# Mutating a minibinder against a Bradyrhizobium DUF4440 protein

The target was a DUF4440 domain-containing protein from an unclassified Bradyrhizobium.

Target sequence: MRNLAAAMTIVISLSAPALAQKAEIDANNAKWLELFNKGDFSGIASLYSADAIALPPGSSMVQGRTAIEAMWKSMAEQVTDPKLTTLDVKPLGSSAAREIGTFILKTKGASPQEVTGKYVVVWEKVGEDWKLTTDIWNDGK

Starting binder: SRREAIRDYADELRDLFNQFAPSISPRRIDREVRRAERDFQRARSRRERRRAKRKAMRVARRIAAEALPDKPGDAKILLNAVEIALDRMVDLD

Predicted structure:
Amino acid sequence: MRNLAAAMTIVISLSAPALAQKAEIDANNAKWLELFNKGDFSGIASLYSADAIALPPGSSMVQGRTAIEAMWKSMAEQVTDPKLTTLDVKPLGSSAAREIGTFILKTKGASPQEVTGKYVVVWEKVGEDWKLTTDIWNDGK
Amino acid sequence: SRREAIRDYADELRDLFNQFAPSISPRRIDREVRRAERDFQRARSRRERRRAKRKAMRVARRIAAEALPDKPGDAKILLNAVEIALDRMVDLD
Repeated sequence: MRNLAAAMTIVISLSAPALAQKAEIDANNAKWLELFNKGDFSGIASLYSADAIALPPGSSMVQGRTAIEAMWKSMAEQVTDPKLTTLDVKPLGSSAAREIGTFILKTKGASPQEVTGKYVVVWEKVGEDWKLTTDIWNDGK
Repeated sequence: SRREAIRDYADELRDLFNQFAPSISPRRIDREVRRAERDFQRARSRRERRRAKRKAMRVARRIAAEALPDKPGDAKILLNAVEIALDRMVDLD
């Protein structure tokens, strides 16, 4: 609940923080795609908070930037060409947000297959930057 | 400092093993991590640091095989993460 400036300038004050959160999340997702396509997994890990947790399907929970970097490096050996689509961003106050989205990617190999799925992530503002703090996904079937 | 950076990376190795291989006793993990830390602290060249890395990776592969025989995905992530941390120790100047 953003109380707050509502008493004074209800409409404009209430929408500006949500637009800023969405813009930061969109930029970070674009950066994630760029970094994945470059094979820059250290860069991908930097989009996560230092104590971030990832919950990949079929594997144990993965915690911390080094383990998350290793996870995406392992994943890139199996898949390529990711596409991300944000479906919803819900503010969780001024310094956190939950994003729901979908992904499409292709398996590597002689017979590439398209894999679709969905994710839920939590973003938190750390200093001036928005970081992934929790990341879970599965295939959409 | 270099000594402190090596200590920090060794602590990270300990955390990685405890995260992915909790079935291996903490005492054994601590012993192996301390050995790797000592090897890196004593190394005087990049060649010696690479040798320390190879030794530590052999130990890591043994631990992964013992702790994660039915979880090849977890084993792969653990070994990649250990190698990333060890490469950072090799690259210290």

Nothing was measured experimentally; all structures and binding effects were computational predictions.

## The polar contacts of helix 4

The first design introduced Arg88→Tyr into the starting binder, the initial template, and gave a large predicted loss. On helix 4, Arg88 had formed a hydrogen bond with target Thr66 and a salt bridge with target Glu69. Tyrosine cannot supply that positive charge, which may explain why the model found no reliable binding position.

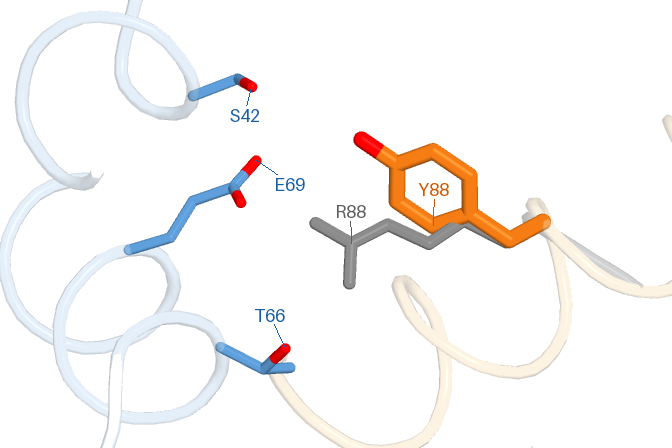
Arg88→Tyr is overlaid on the template's pose, with the old side chain gray, the new one orange, and target Ser42, Thr66 and Glu69 blue. Throughout, dashed lines are the polar contacts of just the one model drawn; the text follows the consensus of the predictions, so the two can differ.

Gly73→His, Asp74→Tyr and Arg88→Ile together made a design far less likely to bind, by the model. Gly73 had grazed target Ser59, while Asp74 had hydrogen-bonded to both the backbone and side chain of target Ser60. Two rings may have crowded this loop, and isoleucine could not replace the salt bridge.

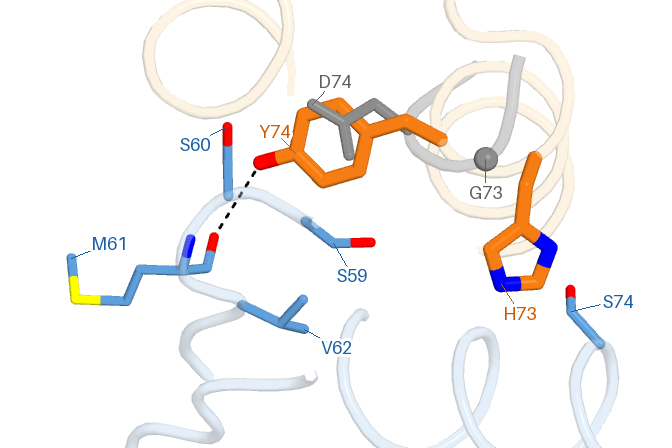
Asp74→Tyr and Gly73→His are shown with target Ser59, Ser60, Met61 and Val62.

The combination of Gln19→Asn, Phe20→Met, Ile77→Gln and Arg88→Tyr was predicted to be strongly deleterious. Gln19 had hydrogen-bonded to the backbone of target Gln63, while Phe20 and Ile77 had rested against target Ala67 and Met71, respectively. A shorter amide and a more polar surface might have weakened these contacts, but Arg88→Tyr had already produced a large loss alone.

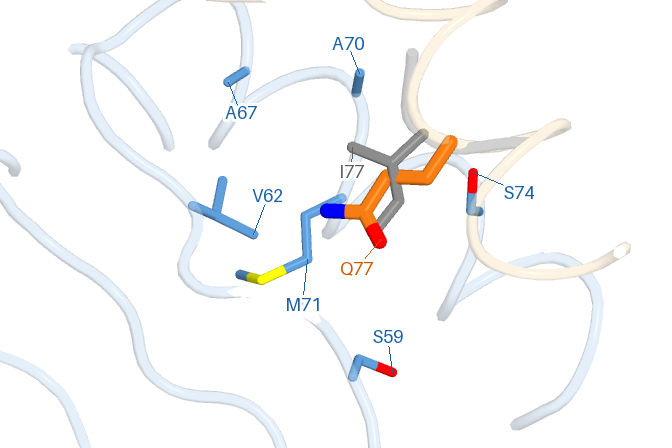
Ile77→Gln is shown among target Val62, Ala67, Ala70 and Met71.

## The supporting helices and the face of helix 4

Arg61→Glu, on helix 3, was expected to give a much weaker binder. Arg61 had no consistent contact with the target, so the contacts did not explain why the mutant could no longer be placed reliably.

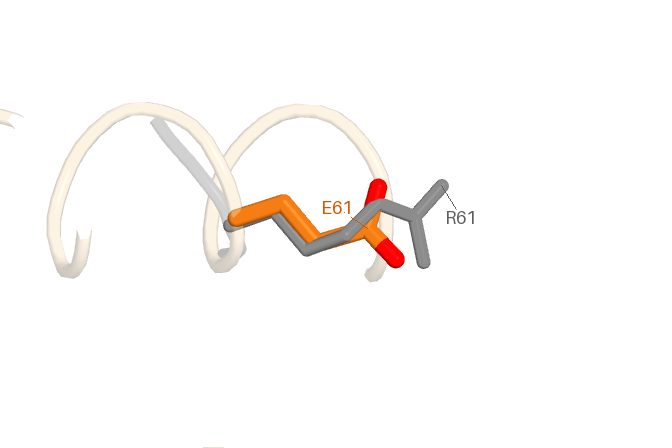
Arg61→Glu is shown with no target residue close enough to draw.

A large predicted loss followed Asn80→Trp. Asn80 had lain against target Ala70 and hydrogen-bonded to target Ser74. The bulky indole may have fitted poorly where a small amide had met the target helix, although the mutant's position was too uncertain to confirm this.

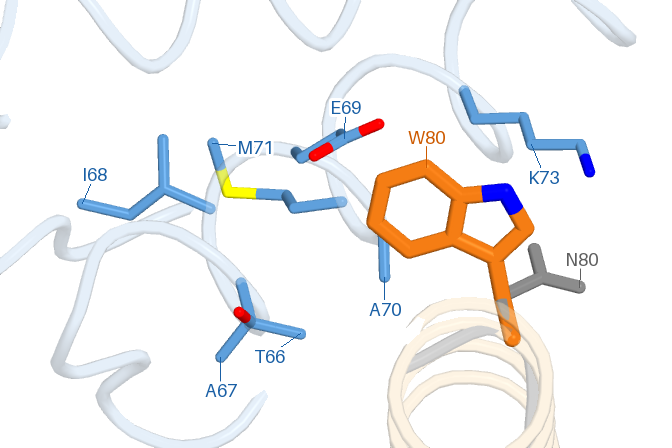
Asn80→Trp is overlaid on the template's pose near target Ala70, Met71 and Lys73.

With Gly73→Leu, Asp74→Tyr, Lys76→Phe and Arg88→Met, the model judged binding far less likely. Lys76 had formed a salt bridge with target Glu77, so this design removed the partners of both target Glu69 and Glu77, as well as the carboxylate facing Ser60. Largely hydrophobic replacements probably suited these polar sites poorly.

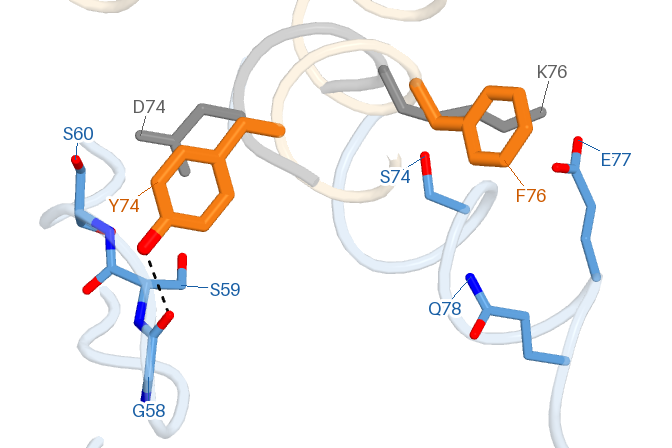
Asp74→Tyr and Lys76→Phe appear beside target Ser59, Ser60, Ser74 and Glu77.

Glu12→Gln, Arg47→Ser, Ala65→Arg and Asn80→Gln were jointly predicted to be strongly deleterious. Glu12 had touched and hydrogen-bonded to target Thr66, whereas binder positions 47 and 65 had made no lasting contact. Neutralizing Glu12 or lengthening the amide facing target Ser74 could have disturbed hydrogen bonding, but neither was tested separately.

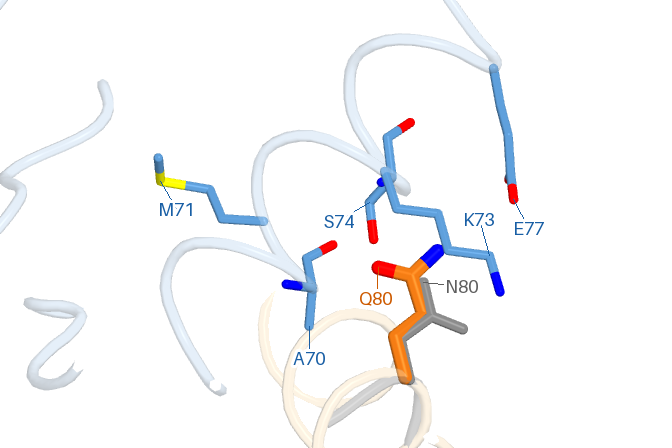
Asn80→Gln is overlaid on the template's pose beside target Ala70, Lys73 and Ser74.

The single mutation Ile84→Thr brought a large predicted loss. Ile84 had nestled against target Thr66, Glu69 and Ala70. Threonine keeps the branched shape but is smaller and more polar, suggesting that this patch needed more nonpolar surface.

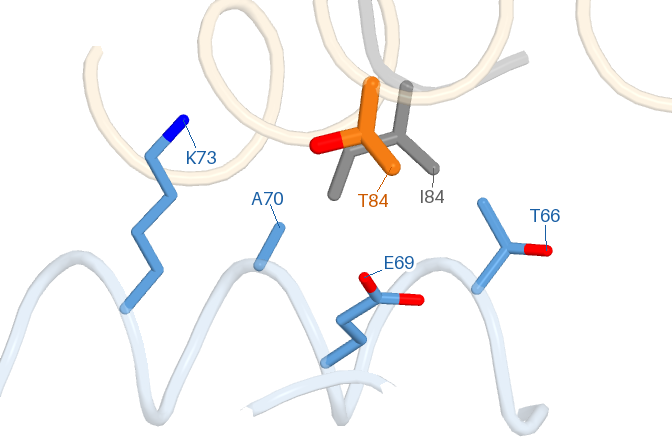
Ile84→Thr is shown with target Thr66, Glu69, Ala70 and Lys73.

Ala5→Gln, Ala36→Val and Arg61→Glu gave a predicted gain, and this design became the template. None of these positions, on helices 1, 2 and 3, held a steady target contact before or after, so any benefit was presumably indirect. Arg61→Glu had been strongly deleterious alone in the model, showing that a mutation's solo result need not forecast how a combination fares.

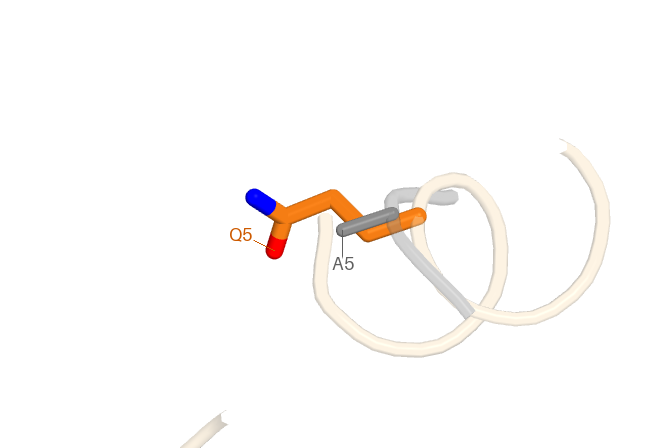
Ala5→Gln is shown with no target residue nearby.

On the new template, Ile84→Lys was expected to yield a much weaker binder. Although lysine might in principle have paired with target Glu69, no dependable complex emerged. Like the threonine result, this suggested a preference for hydrophobic packing against target Thr66, Glu69 and Ala70.

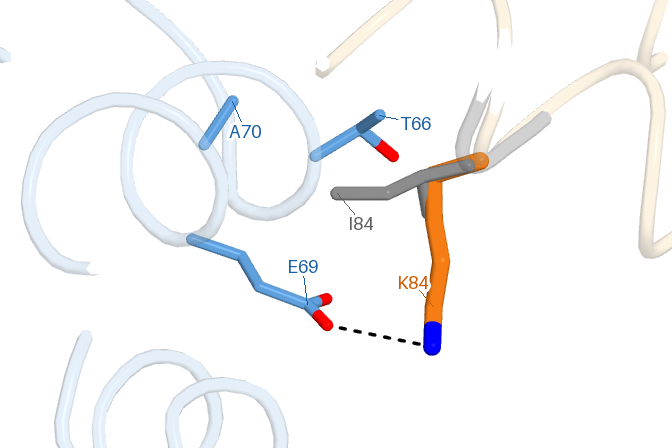
Ile84→Lys appears beside target Thr66, Glu69 and Ala70.

## Helix 1 and the approach to helix 4

Leu16→Met, Lys71→Ser, Lys76→His and Asn80→Thr made binding far less likely, by the model. Leu16 and Lys71 had only brushed target Ala67 and Ser60, respectively. The other mutations offered likelier, though unproven, explanations: mostly neutral histidine is a poor salt-bridge partner for target Glu77, and threonine might not have reached target Ser74.

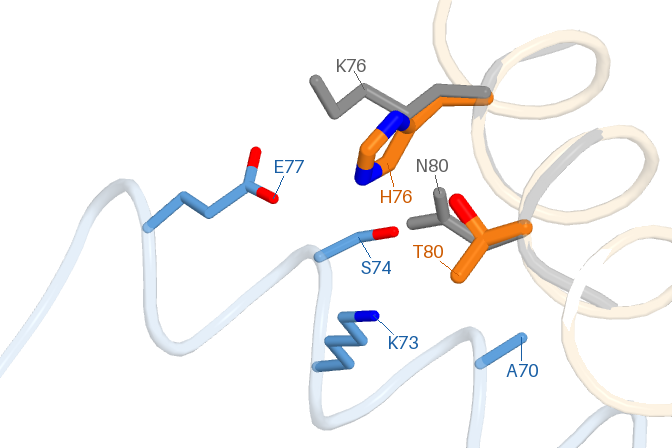
Asn80→Thr and Lys76→His are overlaid on the template's pose near target Ala70, Ser74 and Glu77.

Phe17→Met, Ala56→Phe, Pro69→Gly and Leu78→Phe were predicted to be beneficial as a group, and all entered the template. Neither the old nor the new residues engaged the target consistently, and binder Ala81 lost its contact with target Thr66. The contacts therefore did not explain the gain, which may have reflected altered internal packing or loop flexibility.

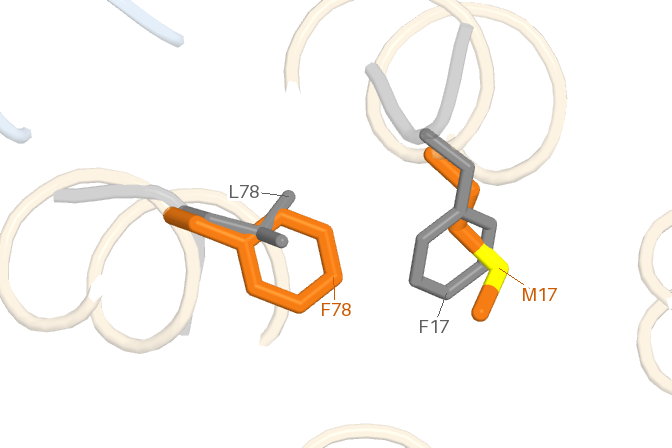
Phe17→Met and Leu78→Phe are shown with no target residue within drawing range.

Combining Gln19→Tyr, Phe20→Asp and Asn80→Thr produced a large predicted loss. The design gave up the amides that had bonded to the target's Gln63 backbone and Ser74, and put a charge where phenylalanine had covered target Ala67. Any of these changes could have contributed to its uncertain placement.

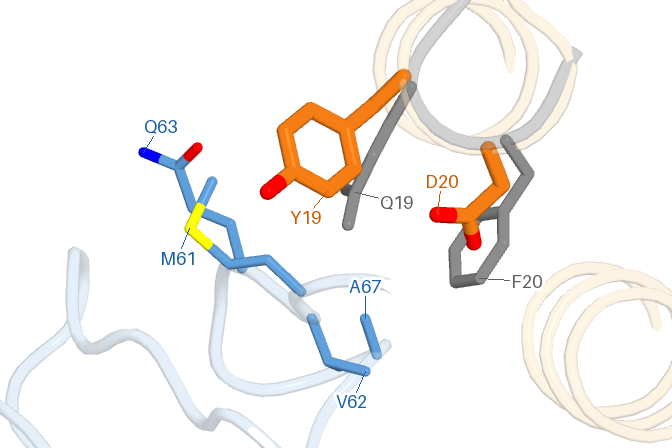
Gln19→Tyr and Phe20→Asp are overlaid on the template's pose near target Val62, Gln63 and Ala67.

## The target loop and its adjoining helix

Gly73→Lys was expected to give a stronger binder and was carried forward. Where glycine had grazed only target Ser59, lysine lightly touched Pro57, Gly58 and Ser59. Its longer reach along this target loop may have helped, though it formed no steady hydrogen bond or salt bridge.

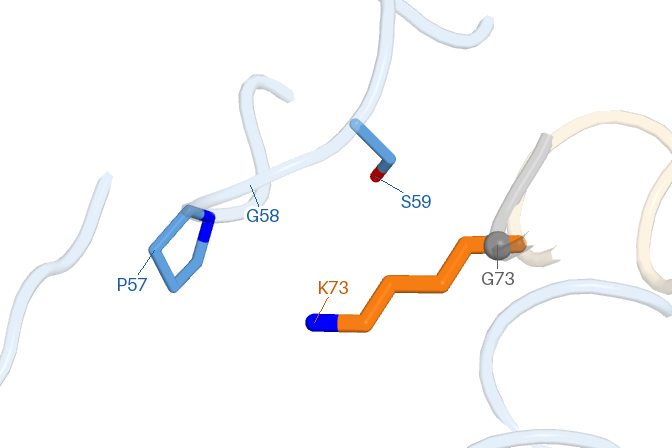
Gly73→Lys is shown beside target Pro57, Gly58 and Ser59.

A design bearing Gln19→Arg, Lys76→Trp and Asn80→Arg was predicted to be strongly deleterious. Asn80, in this template, had simply rested on target Ala70; Arg80 added a hydrogen bond to target Ser74 and a salt bridge with target Glu77. However, Trp76 merely lay against that glutamate, and Arg19 touched target Gln63 without the backbone hydrogen bond. The binder also shifted, and its Glu12 stopped packing against target Thr66. The new bonds apparently did not offset these disruptions.

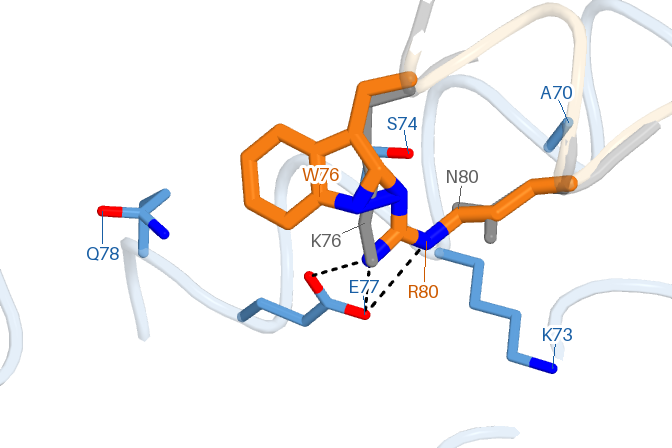
Asn80→Arg and Lys76→Trp appear with target Ala70, Ser74 and Glu77.

Phe20→Met, Lys73→Pro and Ile84→Leu resulted in a large predicted loss. Met20 still met target Ala67, but Pro73 no longer reached target Pro57, and Leu84 kept target Glu69 and Ala70 while losing Thr66. Elsewhere, binder Leu16 gained packing against Thr66 as Glu12 lost it. Asn80 regained its bond to target Ser74, while Gln19 lost its bond to the target Gln63 backbone. Side-chain shape may thus have mattered as well as hydrophobicity, though no mutation was isolated.

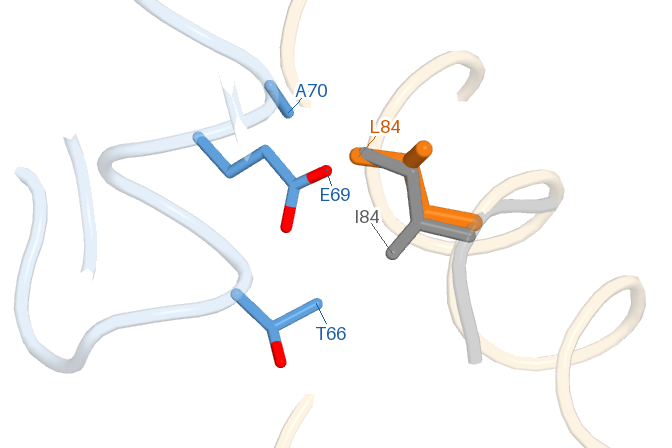
Ile84→Leu is shown with target Thr66, Glu69 and Ala70.

## The interface as a whole

The best design was the template formed by adding Gly73→Lys, and it was far more likely to bind than the start, by the model. It also carried Ala5→Gln, Phe17→Met, Ala36→Val, Ala56→Phe, Arg61→Glu, Pro69→Gly and Leu78→Phe.

Final binder: SRREQIRDYADELRDLMNQFAPSISPRRIDREVRRVERDFQRARSRRERRRAKRKFMRVAERIAAEALGDKPKDAKIFLNAVEIALDRMVDLD

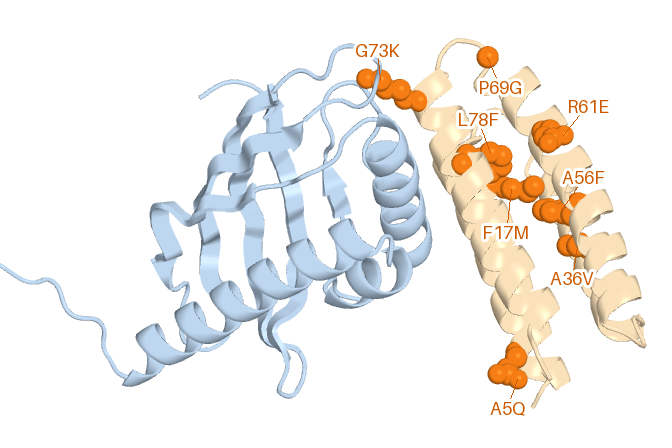
The final complex is shown with the target pale blue, the binder pale orange, and side chains that differ from the start as orange spheres.

The predictions favored keeping the original hydrophobic center: Phe20 against target Ala67, Ile77 against target Ala70 and Met71, and Ile84 against target Thr66, Glu69 and Ala70. Around it, they favored the positive charges of Lys76 and Arg88 opposite target Glu77 and Glu69, and the small amide of Asn80 beside target Ala70. Binder Glu12, Gln19 and Asp74 supplied hydrogen bonds to the target's Thr66, Gln63 backbone and Ser60, respectively.

The changes to avoid, by the model, were polar or charged residues at binder position 84, a bulky ring at 80 and loss of the charge at 88. Evidence for the other main contacts came only from combined mutations. The predicted gains came from leaving those residues intact, placing lysine at 73 beside the target loop, and making certain groups of mutations outside the binding face.